# Side-chain substitutions in a nanobody against a melon retrotransposon protein

The target was a retrotransposon protein from Cucumis melo, possibly a single domain of it: MIAEWPARTLANDNHVRMEFFRILREMPELRSLDRALLQRHLLSHMDDLRGFVLMLEDEREGFCRVLLRDIMR

The starting nanobody, numbered sequentially along its chain, was: EVQLVESGGGLVQPGGSLTLSCAASGFISDVPLTAWYRQAPGKKRELVAGIFKSGSTFYMDSVKGRFTISRDNAKNSVYLQMNSLRAEDTAVYYCAAAGEPSAGSVETRRYWGQGTLVTVSS

Predicted complex (target, then binder):
């Protein structure tokens, strides 16, 4: 029997955006340009942003480095 | 309960290839993030690659260009194609899925498989 994922109400988009901004504030290594690039990209890709806010801290730092590299290319 | 089952691990020579599979008991297409991790003896578990609900993928530097993550929604599975394997890729590989957060908060909730061993040795 394949079990269902736990049923629950998803956080709304505003909640996810607020959490995103909190996470970015807690990443002191981000320069102003890097912060702006991450915001522009992830705020326009809400499905990816939802995944991003569910990452652990060390996962997010690594992901941000890879994403910034790809955006800047 | 949501369960994830990894398979496909084994012994392979350097330069070889393996495909890992992660079968989910829930609808993997609804999960915001599914990722592969690995843990080598004496080391902390590390993120390897991930796939978002959108289908967008990402890879950590240690595996970029050699590994490919993919998802098959019809089979409710996620895969990791590993090419050009090296001794340092030896580890137990885990599949993990981040569940949707509860209402009113964004919380990390993670479901883990039991792992599949990959050994790269001549």
């Amino acid at each position: 029997m394949i079990a269902e994922w736990p049923a629950r109400t998803l956080a709304n988009d505003n909640h996810v955006r607020m959490e995103f901004f909190r996470i970015l504030r807690e990443m002191p290594e981000l320069r102003s340009l890097d912060r702006a690039l991450l915001q522009r990209h992830l705020l326009s890709h809400m499905d990816d942003l939802r995944g991003f806010v569910l990452m652990l801290e060390d996962e997010r730092e690594g992901f941000c480095r890879v994403l910034l590299r790809d955006i800047m290319r | 309960e949501v369960q994830l089952v990894e398979s496909g691990g084994g012994l392979v020579q350097p330069g070889g290839s393996l495909t890992l599979s992660c079968a989910a008991s829930g609808f993997i297409s609804d999960v915001p993030l599914t990722a592969w991790y690995r843990q080598a003896p004496g080391k902390k578990r590390e993120l390897v690659a991930g796939i978002f609900k959108s289908g967008s993928t990402f890879y950590m530097d240690s595996v970029k260009g050699r590994f490919t993550i993919s998802r098959d929604n019809a089979k409710n599975s996620v895969y990791l194609q590993m090419n050009s394997l090296r001794a340092e890729d030896t580890a137990v590989y885990y599949c993990a899925a981040a569940g949707e957060p509860s209402a009113g908060s964004v919380e990390t909730r993670r479901y883990w498989g039991q792992g599949t061993l990959v050994t790269v040795s001549s």

All structures and outcomes below are computed predictions, untested by experiment.

## 1. Phe27 and Ile28

With the starting nanobody as the template, the first design put asparagine in place of Phe27 and tryptophan in place of Ile28, both in CDR1. Phe27 had hydrogen-bonded through its backbone to target Trp5, which Ile28 only grazed.

Affinity was expected to stay about the same, and the template was kept. Trp28 packed against target Trp5, while Asn27 lost the hydrogen bond, so gain and loss may have cancelled.

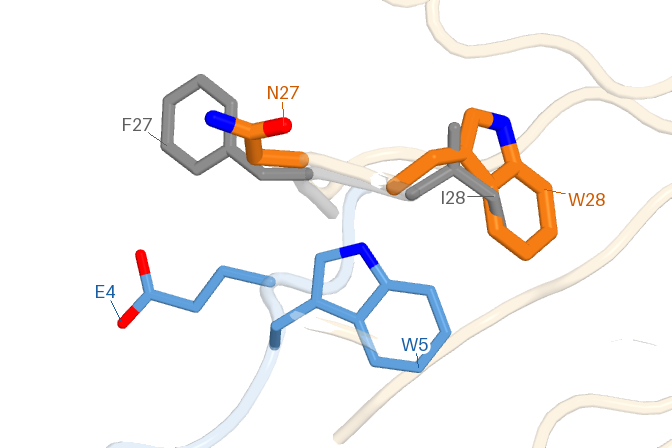
Asn27 and Trp28 near target Glu4 and Trp5, with old side chains gray, new ones orange and target residues blue. The close-ups each come from a single predicted structure, whose polar contacts are dashed; the text goes by what most predictions agree on, which may be fewer bonds.

## 2. Phe27 and Glu100

Glutamine was introduced in place of both Phe27, with its backbone bond to target Trp5, and CDR3 residue Glu100, which lay against target Leu10.

The pair was expected to enhance affinity, and this design became the template. Neither glutamine held a steady contact, and the binder shifted. Its Arg109 left the vicinity of target Arg8, perhaps easing repulsion, but its Lys64 approached the similarly charged target Arg69, and some packing on target Pro6 and Leu54 disappeared. The contacts did not clearly explain the gain.

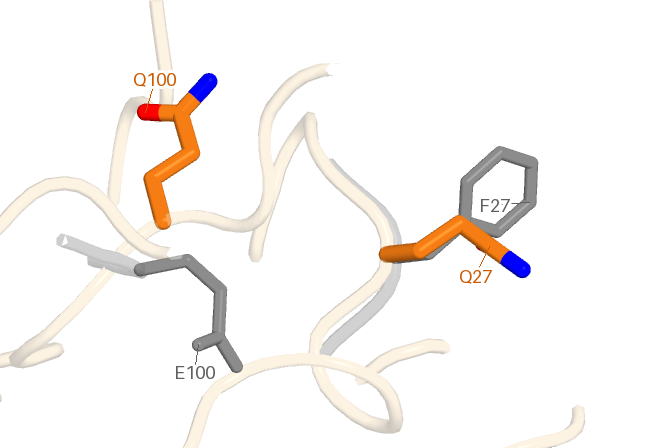
Gln27 and Gln100, with the old binder laid onto the new pose and no target residue near enough to draw.

## 3. Ser102 and Arg110

This CDR3 design carried threonine in place of Ser102 and aspartate in place of Arg110. The serine had no regular partner, whereas the arginine hydrogen-bonded to the backbone of target Leu54.

A large reduction in affinity was expected. In a shifted pose, Thr102 only brushed target Ala11, and Asp110 scarcely reached target Leu54 and Leu56. Aspartate cannot donate arginine's hydrogen bond and may have been repelled by target Glu59, although its effect was not isolated.

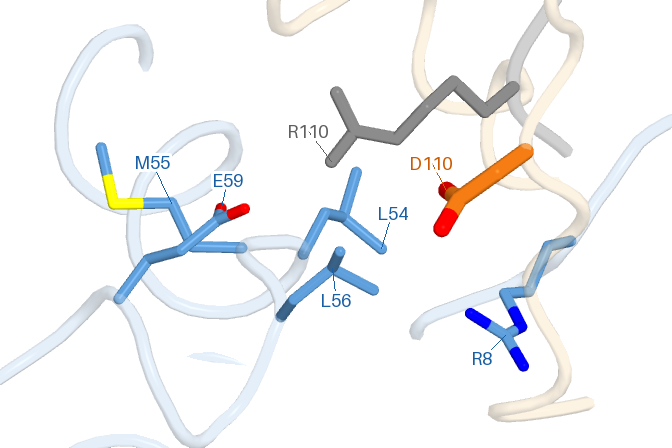
Aspartate in place of Arg110, near target Arg8, Leu54, Leu56 and Glu59.

## 4. Arg110

The sole substitution was histidine in place of Arg110, the binder's link to the backbone of target Leu54.

It was expected to reduce affinity sharply. His110 nevertheless kept the hydrogen bond and packed against target Leu56, so that bond alone was apparently insufficient. Arginine's reach and positive charge near target Glu59 may have mattered, since histidine is shorter and mostly neutral.

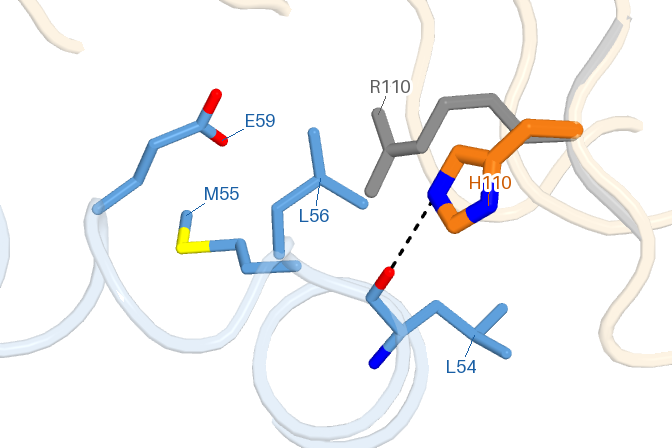
Histidine in place of Arg110, beside target Leu54, Met55, Leu56 and Glu59.

## 5. Phe52 and Ser54

CDR2 received valine in place of Phe52 and phenylalanine in place of Ser54. The Phe52 ring had rested on target Asp48, Gly51, Met55 and Phe63, and the serine had hydrogen-bonded to that same Asp48.

Together they were expected to reduce affinity greatly. The binder shifted, with Val52 reaching only target Phe63 and Phe54 lying against target Asp48. Lost packing and a nonpolar ring beside a carboxylate were both plausible costs.

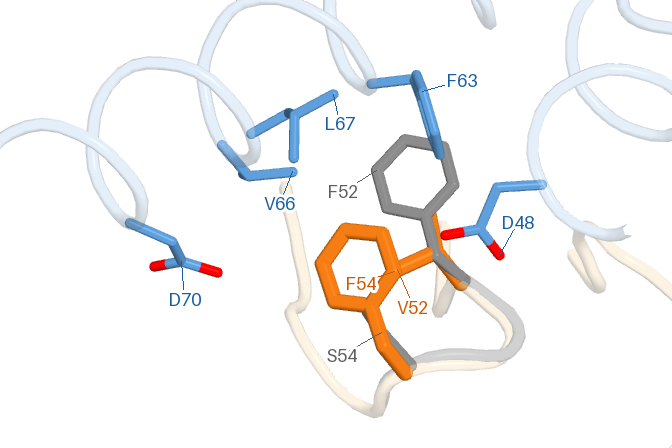
Val52 and Phe54 near target Asp48, Phe63 and Val66, with the old binder laid onto the new pose.

## 6. Phe58

Tyrosine in place of Phe58 added a hydroxyl to a CDR2 ring that sat against target Met55 and Phe63.

The substitution was expected to reduce affinity. The binder adopted a different pose, in which Tyr58 met target Asp47, Arg50, Gly51 and Leu54. The original nonpolar site probably accommodated the hydroxyl poorly, as burying a polar group without a partner is costly.

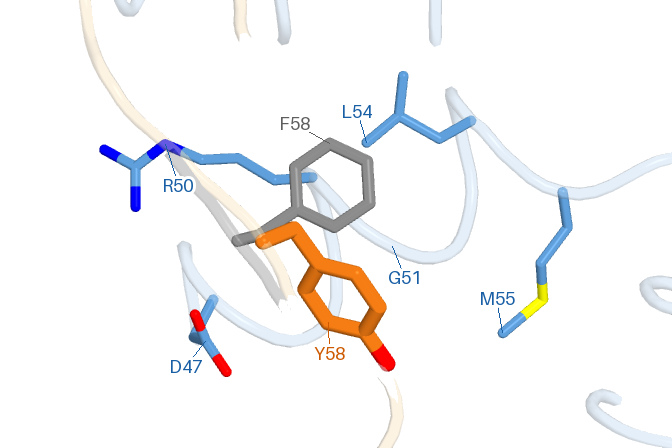
Tyr58 near target Asp47, Arg50, Gly51 and Leu54, with the old binder superimposed on the new pose.

## 7. Ser105

Threonine in place of Ser105 added a methyl group at a CDR3 position that had no persistent contact with the target.

Little change in affinity was expected, and the template stayed as it was. Although the pose shifted, Thr105 also found no lasting partner, which probably explained the tolerance.

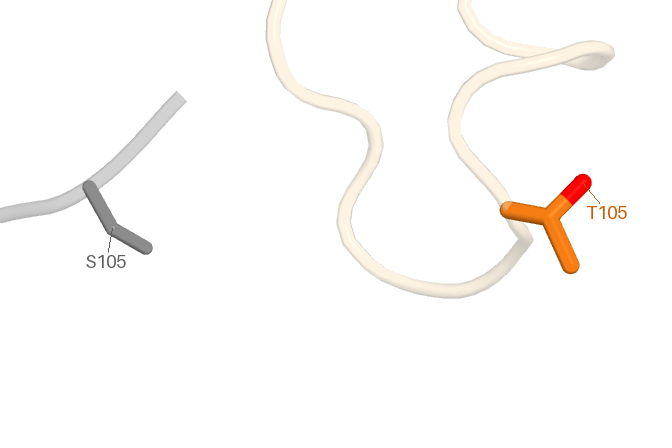
Thr105, with the old binder laid onto the new pose and no target residue within drawing range.

## 8. Phe52

Valine in place of Phe52 was now examined alone, removing the binder ring that spanned target Asp48, Gly51, Met55 and Phe63.

This was enough for a large expected reduction in affinity. Val52 retained only target Phe63, and as the binder shifted, its Pro32, Leu33 and Ser56 lost contacts with target Arg50, Gly51 and Asp48, respectively. The ring thus appeared both to cover the helical surface and to keep neighboring residues seated.

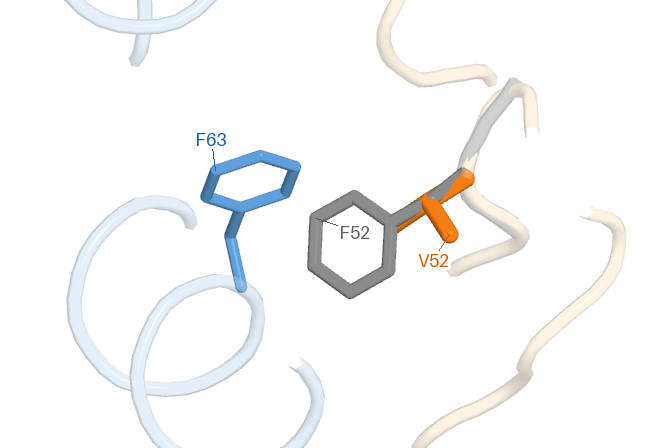
Val52 beside target Phe63, with the old binder overlaid on the new pose.

## 9. Pro32

The next design had threonine in place of Pro32, a CDR1 residue that leaned on target Arg50 and Leu54.

Affinity was expected to fall steeply. The pose shifted, and Thr32 kept the contact with target Arg50 but not Leu54. Proline's ring may have supplied both a compact nonpolar surface and a backbone restraint that threonine could not reproduce.

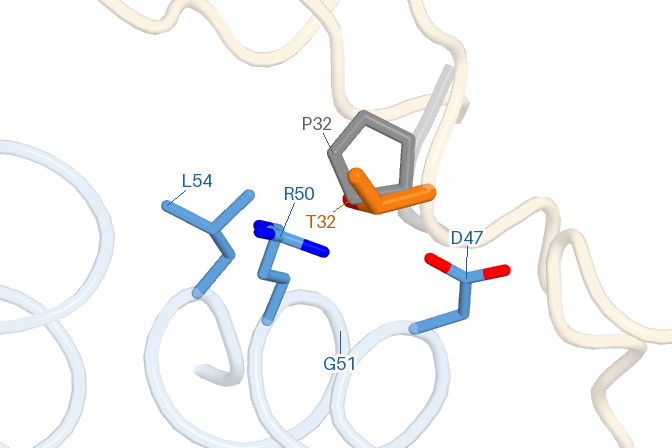
Threonine in place of Pro32, near target Asp47, Arg50, Gly51 and Leu54.

## 10. Ser105 and Arg110

Threonine in place of Ser105, which lacked a steady partner, was combined with isoleucine in place of Arg110, which bonded to the backbone of target Leu54.

The combination was expected to reduce affinity severely. No reliable pose emerged, so new contacts could not be assigned. Because Thr105 alone had made little difference, the likelier cause was isoleucine, whose side chain offers neither charge nor a hydrogen-bond donor.

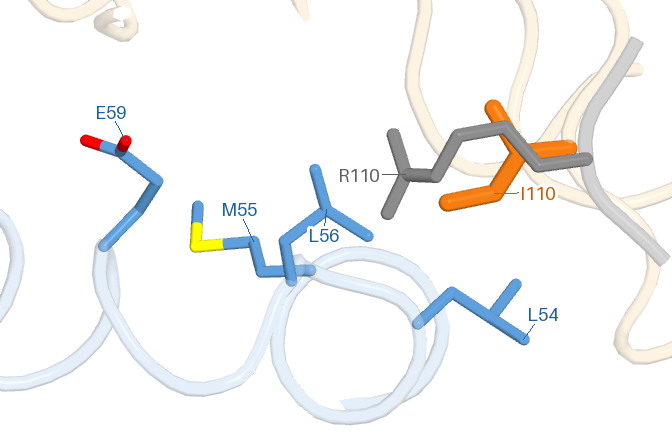
Isoleucine in place of Arg110, shown with target Leu54, Met55, Leu56 and Glu59.

## 11. Phe52 and Phe58

Serine in place of Phe52 and tyrosine in place of Phe58 altered the CDR2 rings that shared target Met55 and Phe63. The former had also touched target Asp48 and Gly51.

The expected reduction in affinity was large, and the binder could not be placed with confidence. Both substitutions made a hydrophobic face more polar, which presumably suited this patch poorly.

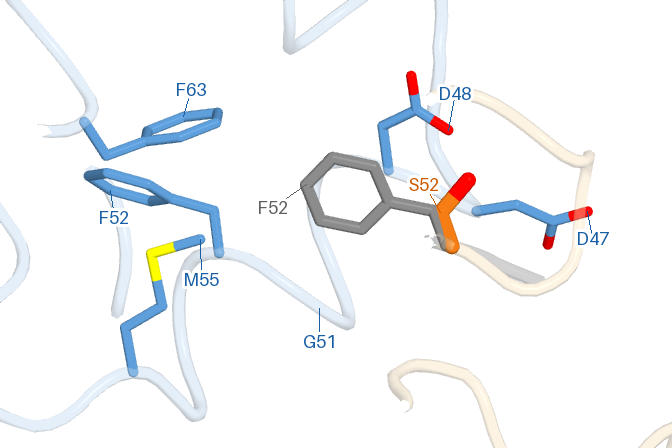
Binder Ser52 laid onto the earlier pose, near target Asp48, Gly51, Met55 and Phe63.

## 12. Gln100 and Thr108

This CDR3 design had glutamate in place of Gln100 and alanine in place of Thr108. Gln100 had no stable contact. Thr108 packed against target Arg8 and hydrogen-bonded to its backbone through both main chain and side chain.

Expected affinity was essentially unchanged, and neither substitution was retained. Glu100 touched target Leu10, while Ala108 met target Leu54 instead of Arg8. The new packing may have offset the lost bonds.

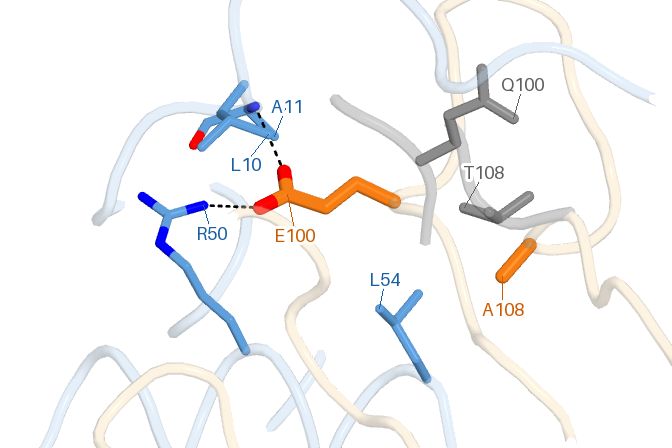
Glu100 and Ala108 near target Leu10, Ala11, Arg50 and Leu54, with the old binder laid onto the new pose.

## 13. Ser56 and Phe58

In CDR2, tyrosine stood in place of Ser56 and leucine in place of Phe58. The serine had hydrogen-bonded to target Asp48, and the phenylalanine had covered target Met55 and Phe63.

These substitutions were expected to reduce affinity markedly. Tyr56 reached target Leu67 and bonded to target Asp70, but Leu58 kept only target Phe63. Binder Leu33 and Phe52 also lost hold of target Met55, and uncovering that methionine probably outweighed the new contacts.

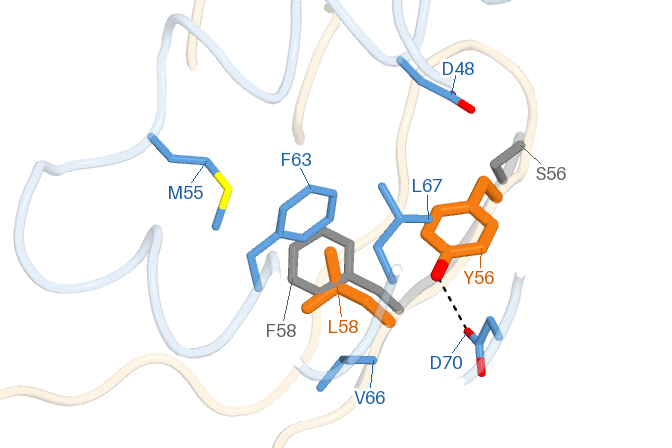
Tyr56 and Leu58 with target Asp48, Met55, Phe63, Leu67 and Asp70.

## 14. Ala98

Leucine in place of Ala98 enlarged a CDR3 side chain that already touched target Leu54.

The substitution was expected to enhance affinity, and the design became the template. Leu98 remained against target Leu54, while binder Val106 gained packing on target Arg50 and Leu54, and binder Ser105 on target Ala11. The larger side chain probably filled space around the target leucine and helped the loop settle.

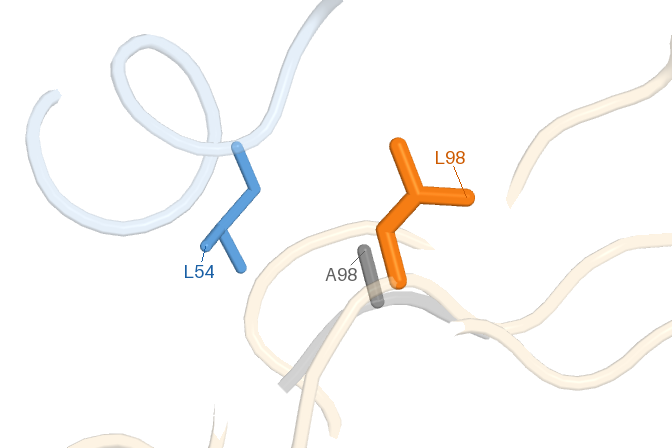
Leucine in place of Ala98, beside target Leu54.

## 15. Gln100 and Thr108

Glutamate in place of Gln100, which still lacked a partner, was paired with phenylalanine in place of Thr108. In this template the threonine packed against target Arg8, Leu10 and Leu54, besides bonding to the Arg8 backbone.

Enhanced affinity was expected, and both substitutions entered the template. Phe108 gave up the side-chain hydrogen bond but kept the main-chain bond and the same packing partners, while Glu100 made no steady contact. Elsewhere, binder Asp61 gained a salt bridge to target Arg65, Glu107 a hydrogen bond to target Thr9, and Val106 packing on target Leu10. The contrast with design 12 suggested that a ring suited the target leucines, but the templates differed and neither substitution was examined alone.

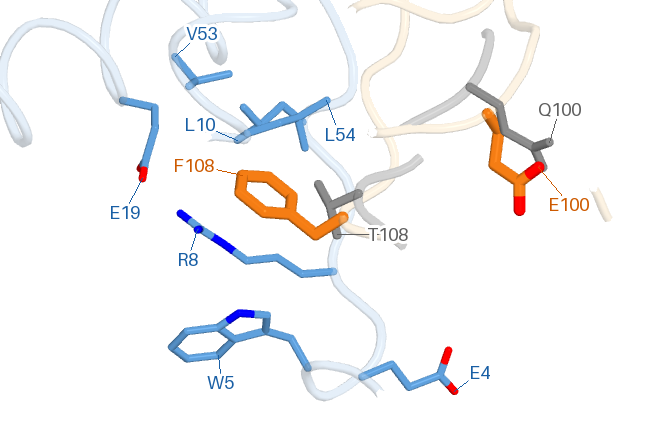
Phe108 and Glu100 with target residues including Arg8, Leu10, Val53 and Leu54.

## 16. Phe52 and Phe108

Tryptophan was put in place of both Phe52 and Phe108. The first had contacted target Asp48, Gly51, Met55 and Phe63, and the second target Arg8, Leu10 and Leu54.

The design was expected to reduce affinity greatly. In a shifted pose, Trp52 met target Val16 and Arg50, Trp108 met target Glu19 and Val53, and binder Ser54 lost its bond to target Asp48. One or both indoles may have been too bulky for the original sites.

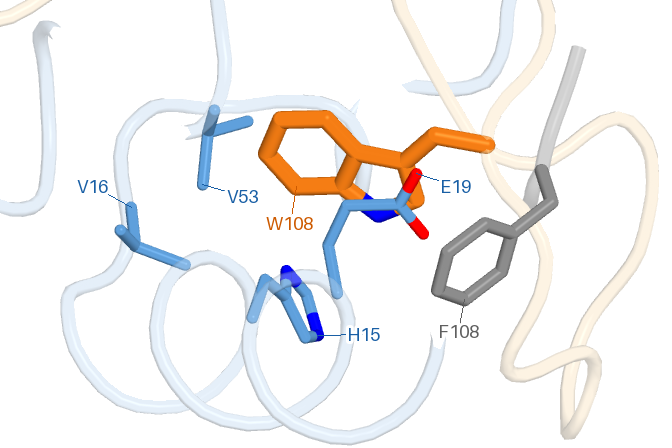
Trp108 near target His15, Val16, Glu19 and Val53, with the old binder superimposed on the new pose.

## 17. Arg110

This design carried asparagine in place of Arg110. By now the arginine packed against target Leu56 and formed a salt bridge with target Glu59, in addition to bonding to the backbone of target Leu54.

A sharp reduction in affinity was expected. Asn110 made only glancing contact with the leucines, and binder Ser105 and Val106 lost contacts with target Ala11 and Leu10, respectively. A short, neutral amide apparently could not anchor CDR3 as arginine had.

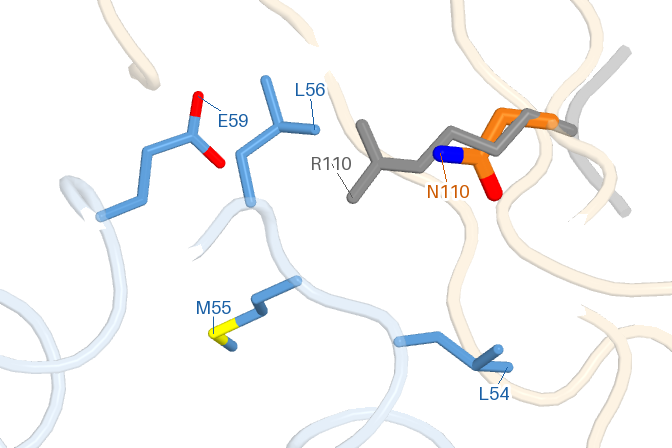
Asparagine in place of Arg110, near target Leu54, Met55, Leu56 and Glu59.

## 18. Ser54 and Phe58

Glycine in place of Ser54 accompanied leucine in place of Phe58. The serine had bonded to target Asp48, and the ring had lain on target Met55 and Phe63.

The pair was expected to reduce affinity heavily, and modelling gave no dependable pose. A missing hydroxyl, a more flexible CDR2 and a smaller hydrophobic surface could each have contributed.

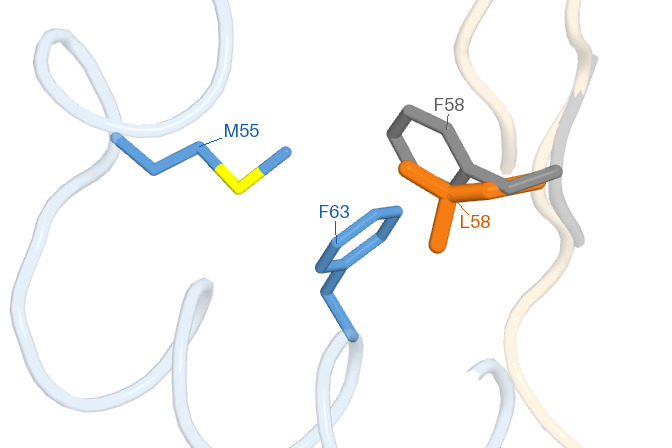
Leu58 laid onto the earlier pose, beside target Met55 and Phe63.

## 19. Phe52

Isoleucine in place of Phe52 set a branched aliphatic group where the binder's ring had met target Asp48, Gly51, Met55 and Phe63.

Reduced affinity was expected, and the template was kept. The binder took a different pose, with Ile52 against target Phe63 and Val66. As with valine, hydrophobicity seemed insufficient without the reach and flat face of phenylalanine.

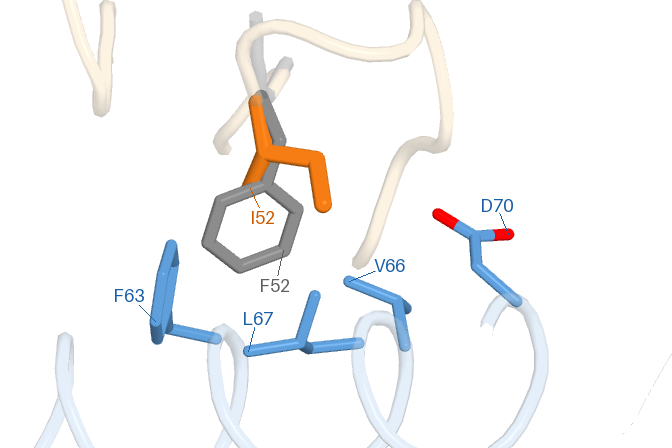
Ile52 near target Phe63, Val66, Leu67 and Asp70, with the old binder laid onto the new pose.

## What the predictions favored

Design 15 was the best overall, with a confidently modelled interface and an expected affinity far above that of the starting nanobody. It differed from the start by glutamine in place of Phe27, leucine in place of Ala98 and phenylalanine in place of Thr108, position 100 having returned to glutamate.

Its sequence was: EVQLVESGGGLVQPGGSLTLSCAASGQISDVPLTAWYRQAPGKKRELVAGIFKSGSTFYMDSVKGRFTISRDNAKNSVYLQMNSLRAEDTAVYYCAALGEPSAGSVEFRRYWGQGTLVTVSS

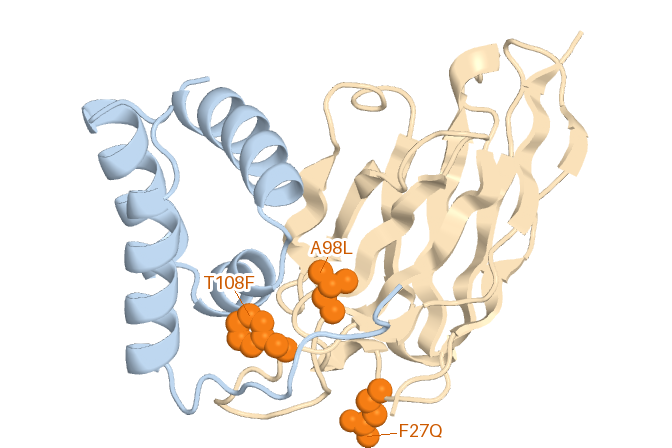
The final complex, with the target pale blue, the binder pale orange and the side chains that differ from the start as orange spheres.

The predictions favored a closely fitted hydrophobic face over the target's helices. Binder Phe52 and Phe58 covered target Met55 and Phe63, with binder Leu33 alongside, while binder Pro32, Leu98, Val106 and Phe108 gathered around target Leu54. Leucine was preferred to alanine at position 98, whereas support for phenylalanine at 108 came only from paired substitutions.

Polar contacts surrounded this core. The best supported was binder Arg110, long and positively charged, which reached target Glu59 and the backbone of target Leu54. Binder Ser54 bonded to target Asp48, and the CDR3 main chain paired with target Arg8 and Leu10. In the framework, which was never varied, Tyr37 bonded to target Glu59, Asp61 paired with target Arg65 and Arg69, and Lys64 with target Asp70.

Binder positions 27, 28, 100 and 105 tolerated the substitutions examined. The predictions disfavored shorter, neutral or acidic residues at 110, threonine at 32, aliphatic residues at 52 and an added hydroxyl at 58. Every design that replaced Pro32, Phe52, Phe58 or Arg110 was expected to reduce affinity, so the favored binder kept these and added nonpolar bulk from CDR3 around target Leu54.